# Substitutions in a nanobody against a Streptomyces DUF222 protein

The starting design is a 122-residue nanobody that lies across helices, strands and loops of its target, a DUF222 domain-containing protein from Streptomyces.

Target sequence: MIEHVNESRPLSRLDMLRFARRVVEQQAARQLALIDRWISDEERRETGRRTAEARRERAADWLIQHGLNRTNVDAVHVGDCWVAKKSGRCRPVSREQAVEALRQQVPACPHCRPDTALGVLD

Starting nanobody: EVQLVESGGGLVQPGGSLRLSCAASGFVFAIYDMGWFRQAPGQEREFVAWITSLDGSTYYSDSAKGRFTISRDNAKNTVYLQMNSLKPEDTGVYFCAKGALGADGGIEVDSWGQGTQVTVSS

Predicted complex (target, then binder):
Amino acid sequence: MIEHVNESRPLSRLDMLRFARRVVEQQAARQLALIDRWISDEERRETGRRTAEARRERAADWLIQHGLNRTNVDAVHVGDCWVAKKSGRCRPVSREQAVEALRQQVPACPHCRPDTALGVLD
Amino acid sequence: EVQLVESGGGLVQPGGSLRLSCAASGFVFAIYDMGWFRQAPGQEREFVAWITSLDGSTYYSDSAKGRFTISRDNAKNTVYLQMNSLKPEDTGVYFCAKGALGADGGIEVDSWGQGTQVTVSS
């Protein structure tokens, strides 16, 4: 008498239920990892927005103008420069940053003359 | 042109420490934000830490908070990542990044280093 006839069956009901549970666990873990990454990204964005708002609420005395490539620094401006407002690619910098940029040969805006205002002349 | 050269990676036991350095050249270091990202095998590159140029504010991923410290030295054109209490899940290639915060508060990376390997053996 061969008792292993049922042993030729591929899976028991219990085996199938345990497998299904593992599949659900794996799918949920992948989904949670994605959601966790999205939460972290959004938390960083919220912190960055608060920092950017705080910088705007402090009147900017000095600006750096970038080209389309952010590494290309086109000019230094005084904070109220109308030319800088028109350009749309400006960000605030400190006095020390503006001085350092001018010392490293970033052009001074000819309209607002930050080089004169900062005392960084030839 | 822009060069970001990471160093200080290596093999360390769990609970150990490493200090990463990134020597920067080819741009006005003092006016750009700097940071660290990492990439584990088979994973997307993920944020680790960021330090702003304007006021030195720091930001960390959830996994880095309390264990990692980013700092910068504008006189040496260098950014650092002190990594303490290292875990096997910290294993990966660590990339120096240069960039800024966008208007939406997101990190915008302009340039990447080539990376330094950090391996935390389990």

All structures and binding outcomes here are computed predictions, not measurements. Numbering runs sequentially along each chain, not by an antibody scheme.

The nanobody's CDR1 rests against target Ile64, Gln97 and Gln104, while CDR2 hydrogen-bonds to Gln97 and covers Arg55, Val93 and Ser94. Acidic residues in CDR3 pair with target Arg45 and Arg70, and the framework reaches target Arg37 and Arg44. Every substitution is in the binder, and each mutant is compared with the parent sequence, meaning the best design so far.

## Thr52Asp

Thr52, in CDR2, only grazes target Arg55. Applied to the starting design, Thr52Asp is predicted to favor binding. The aspartate forms a salt bridge with Arg55, which probably outweighs the loss of hydrogen bonds to target Thr51 and Thr71 elsewhere. This mutant becomes the parent sequence.

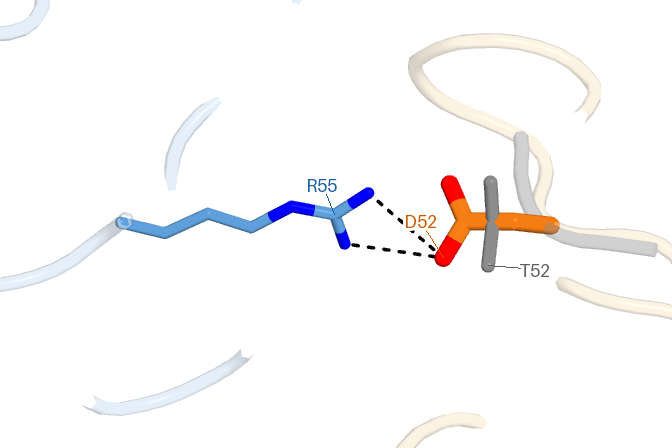
Thr52Asp beside target Arg55, with the old side chain gray, the new one orange and target residues blue. Each close-up shows one of several predicted models, with close polar atoms joined by dashes; only those that persist from model to model count as bonds in the text.

## Ala100Tyr

Ala100, in CDR3, makes marginal contact with target Arg70. Modelling Ala100Tyr suggests essentially unchanged binding. The ring reaches target His66 and Arg91, but binder Tyr32 loses its hydrogen bond to the target's Arg70 backbone, perhaps cancelling the gain. The parent sequence keeps alanine.

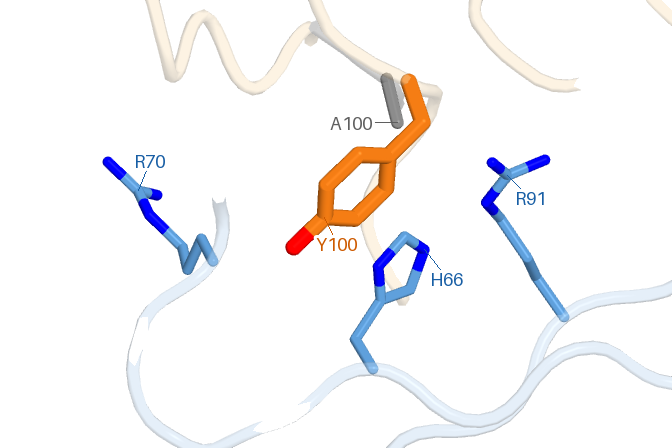
Ala100Tyr with target His66, Arg70 and Arg91.

## Ile31Trp

Ile31, in CDR1, nestles among target Ile64, Val73 and Gln97 and makes a backbone hydrogen bond to Arg91. Under Ile31Trp, the interface is expected to become much weaker. The nanobody can no longer be placed reliably, so there are no new contacts to interpret, though the indole may simply be too large. Isoleucine stays.

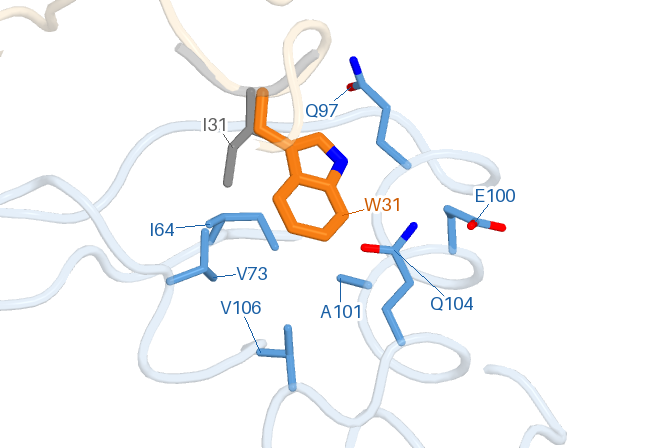
Ile31Trp amid target residues including Ile64, Val73 and Gln97.

## Ile107Tyr

Ile107, in CDR3, just brushes target Arg44. It would seem that Ile107Tyr leaves predicted affinity higher. The tyrosine makes a backbone hydrogen bond to Arg44 and lies against target Thr47 and Gly48. Glycine leaves an open patch on a helix, which plausibly suits a flat ring. The substitution is carried forward, although binder Glu108 loses its salt bridge to target Arg70.

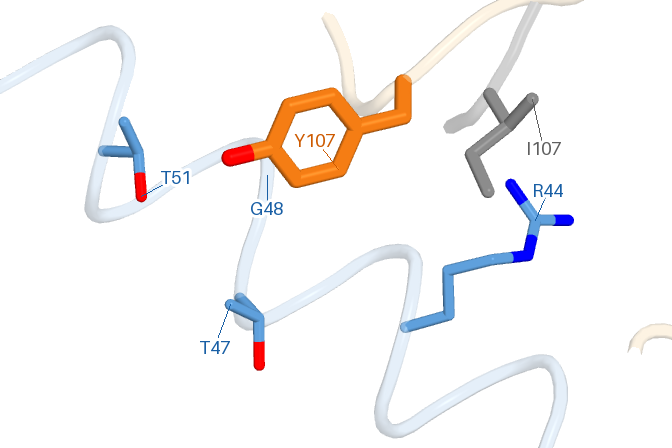
Ile107Tyr with target Arg44, Thr47, Gly48 and Thr51.

## Val28His

Val28, in CDR1, leans on target Gln104. Applied to the parent sequence, Val28His strongly disfavors binding in the prediction. No dependable arrangement of the complex emerges; the larger, more polar imidazole may fit poorly where valine sat. Valine is retained.

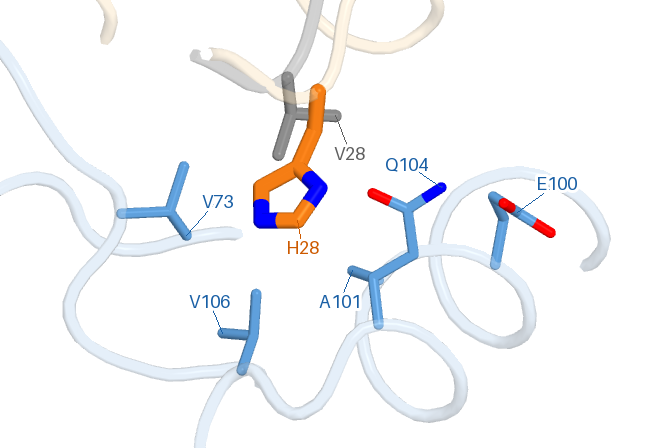
Val28His near target residues including Glu100, Ala101 and Gln104.

## Ala100Tyr alongside Tyr107

With binder Tyr107 in place, Ala100 now touches target Arg91. Modelling Ala100Tyr in this background suggests better binding. The ring again meets target His66 and Arg91, and binder Glu108 regains its salt bridge to target Arg70, though binder Tyr32 and Tyr107 give up hydrogen bonds.

The same substitution made little difference earlier, so Tyr107 presumably changes how CDR3 sits and what the added ring can contribute. Tyr100 joins the parent sequence.

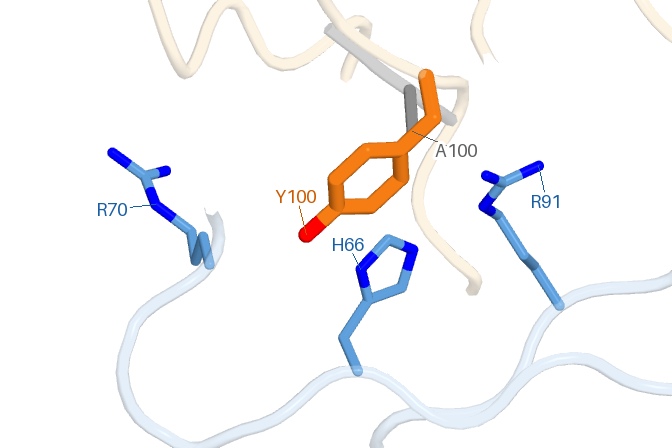
Ala100Tyr with target His66, Arg70 and Arg91.

## Ala103Ser

Ala103, in CDR3, makes a backbone hydrogen bond to target Arg56. Under Ala103Ser, the modelled interface becomes neither stronger nor weaker. The bond persists and the hydroxyl adds no evident contact, so alanine stays.

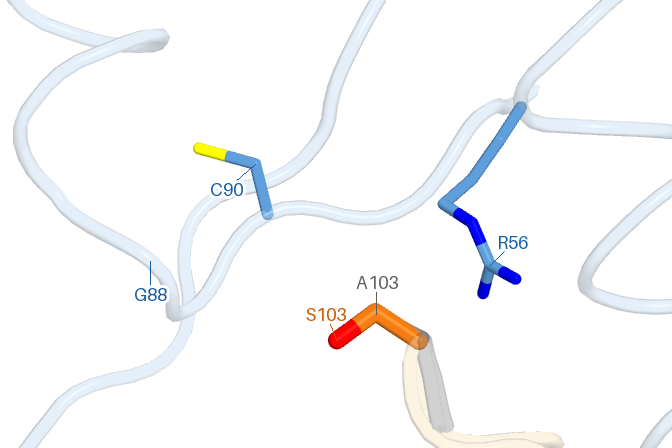
Ala103Ser near target Arg56, Gly88 and Cys90.

## Glu108Asp

Glu108, in CDR3, forms a salt bridge with target Arg70. Glu108Asp appears to leave computed affinity about where it was. The shorter acid scarcely reaches Arg70, but binder Tyr100 picks up packing and a backbone hydrogen bond there, possibly compensating. Glutamate is kept.

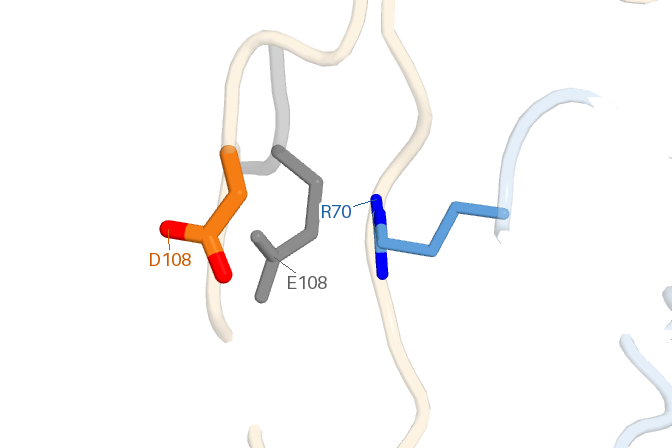
Glu108Asp beside target Arg70.

## Leu101Tyr

Leu101, in CDR3, sits against the target helix at Gly48, Thr51 and Ala52. Applied to the parent sequence, Leu101Tyr is predicted to disfavor binding sharply. The ring still touches Gly48 and Thr51 but not Ala52. Binder Asp55 loses a salt bridge to target Arg55, and binder Leu54 and Tyr107 lose some packing, suggesting that the extra bulk displaces its neighbors. Leucine stays.

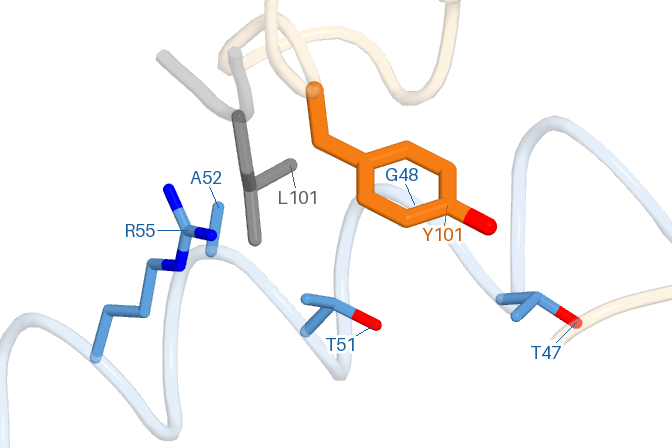
Leu101Tyr with target Thr47, Gly48, Thr51, Ala52 and Arg55.

## Ala103Asp

Binder Ala103 still has its backbone hydrogen bond to target Arg56. Modelling Ala103Asp suggests little change in binding. The aspartate keeps that bond without forming a salt bridge. As with serine, the side chain seems to matter little, and the parent sequence is unchanged.

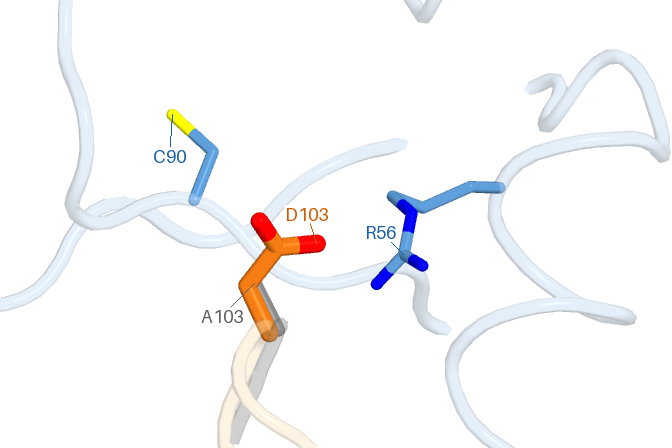
Ala103Asp near target Arg56 and Cys90.

## Phe27Leu

Phe27, in CDR1, has only glancing contact with target Gln104. Under Phe27Leu, the interface is expected to stay about as strong. Leucine is equally peripheral. Elsewhere, gains such as framework contacts with target Arg37 and Trp38 may balance losses, including the salt bridge to target Arg70. Phenylalanine is retained.

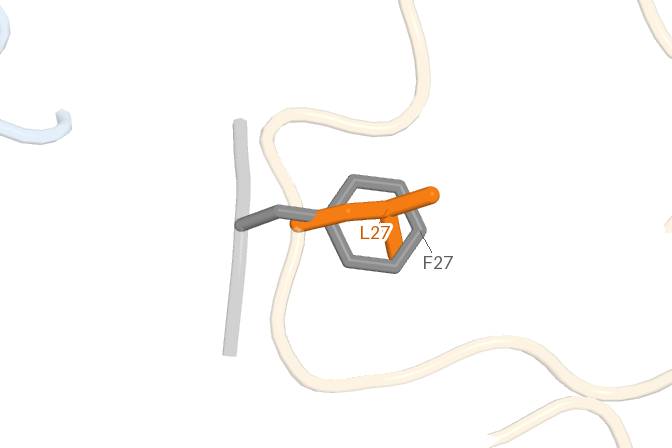
Phe27Leu, with no target residue close enough to be drawn.

## Tyr107Glu

Binder Tyr107 now lies over target Arg44 and Gly48. It would seem that Tyr107Glu leaves predicted affinity lower. Glutamate keeps contact with Arg44 and adds a salt bridge, but it leaves Gly48, and binder Ala103 loses its bond to target Arg56. Covering the helix apparently matters more here than pairing charges, so tyrosine stays.

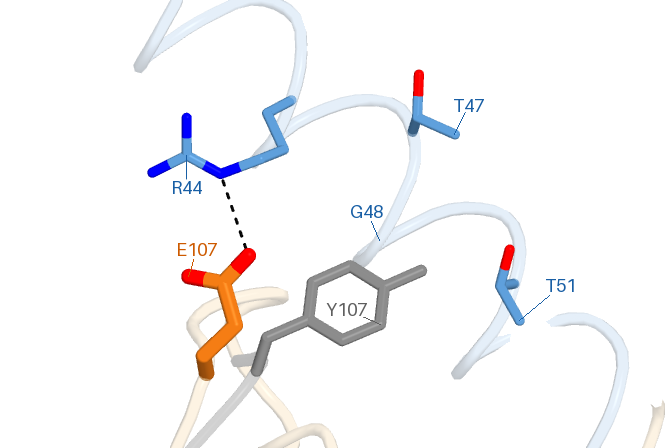
Tyr107Glu with target Arg44, Thr47, Gly48 and Thr51.

## Gly105Tyr

Gly105, in CDR3, skims target Arg45, Gly48, Arg49 and Ala52. Applied to the parent sequence, Gly105Tyr is computed to disfavor binding. The tyrosine finds no lasting partner, while other binder residues gain packing, so the contacts do not readily explain the decline. The loop may need glycine's small size or backbone freedom. Glycine is kept.

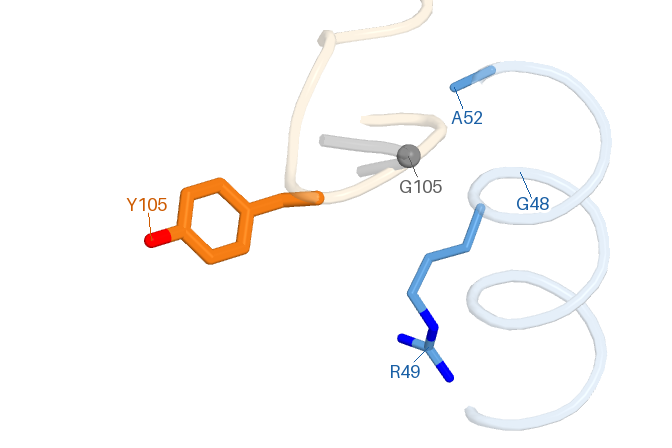
Gly105Tyr near target Gly48, Arg49 and Ala52.

## Asp110Leu

Asp110, late in CDR3, rests against target Thr71. Modelling Asp110Leu suggests much the same binding. Leucine touches target Arg70 instead, implying that the charge is dispensable here. The substitution is not carried forward.

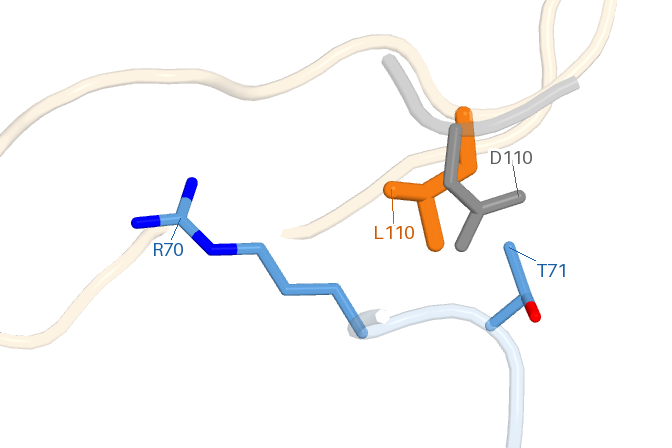
Asp110Leu beside target Arg70 and Thr71.

## Tyr100Asp

Binder Tyr100 lies against target His66 and Arg91. Under Tyr100Asp, the predicted interface becomes far weaker. The aspartate forms salt bridges with target Arg55 and Arg91 but no longer reaches His66, and binder Leu54 and Asp55 both lose their hold on target Arg55. The likely cost is lost aromatic packing together with competition for an arginine that CDR2 already engages. Tyrosine stays.

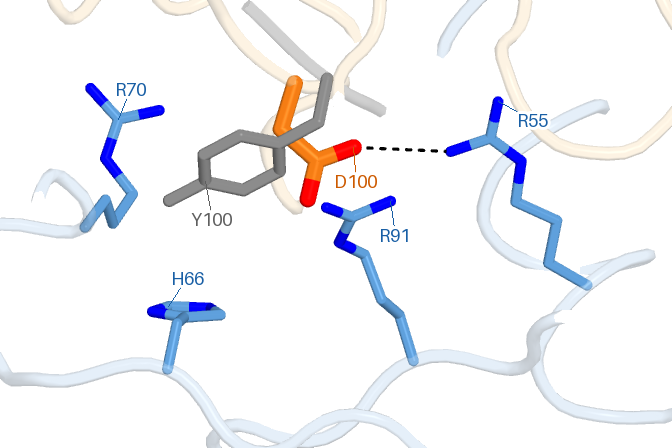
Tyr100Asp with target Arg55, His66, Arg70 and Arg91.

## Val109Ile

Val109, in CDR3, has no consistent contact with the target. Val109Ile seems to leave expected affinity where it was. Isoleucine likewise stays out of the interface, and the parent sequence keeps valine.

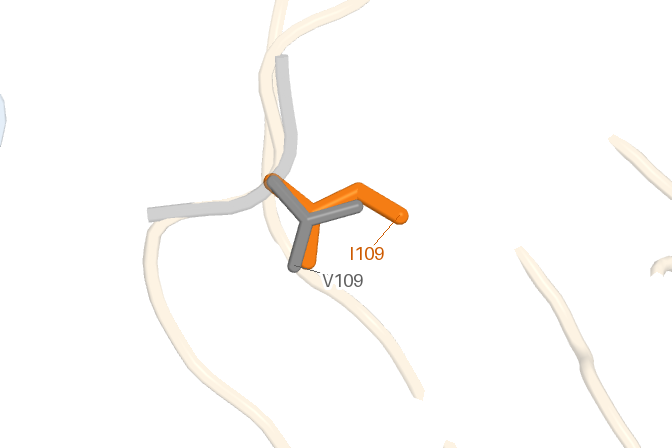
Val109Ile, with no target residue near enough to be drawn.

## Thr52Asp/Ala100Tyr/Ile107Tyr

The best design overall is Thr52Asp/Ala100Tyr/Ile107Tyr. It is predicted to bind far better than the starting nanobody, with a confidently modelled interface.

Final nanobody: EVQLVESGGGLVQPGGSLRLSCAASGFVFAIYDMGWFRQAPGQEREFVAWIDSLDGSTYYSDSAKGRFTISRDNAKNTVYLQMNSLKPEDTGVYFCAKGYLGADGGYEVDSWGQGTQVTVSS

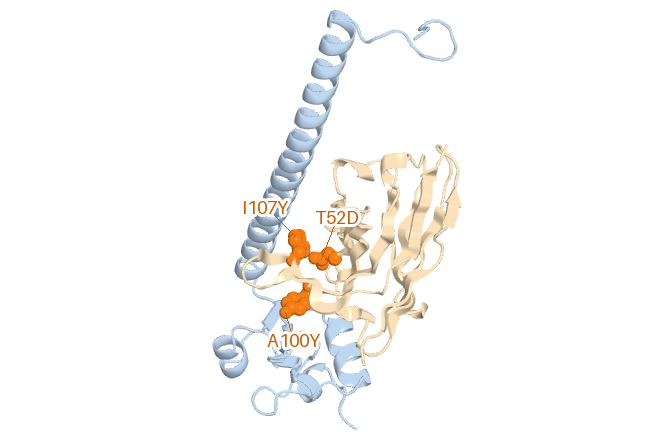
The whole final complex, with the target pale blue, the binder pale orange and the side chains of Thr52Asp/Ala100Tyr/Ile107Tyr as orange spheres.

## What this target wants from a binder

The predictions favor an acid at binder position 52, facing target Arg55, and tyrosines in CDR3: Tyr107 over target Arg44 and Gly48, and Tyr100 against target His66 and Arg91. Tyr100 shows its benefit only once Tyr107 is present. They also favor keeping aliphatic side chains at binder Val28, Ile31 and Leu101, and glycine at 105. Binder Ala30, Ser53 and Leu54 hold the target region from Val93 to Gln97 in both the starting and final models, although they are untested. The substitutions tried at binder positions 27, 103, 108, 109 and 110 change little.

The predictions argue against putting rings at binder positions 28, 31, 101 or 105, and against trading Tyr100 or Tyr107 for an acid. Even on this arginine-rich surface, an acid is favored where it replaces a marginal contact, and disfavored where its salt bridges come at the expense of aromatic packing.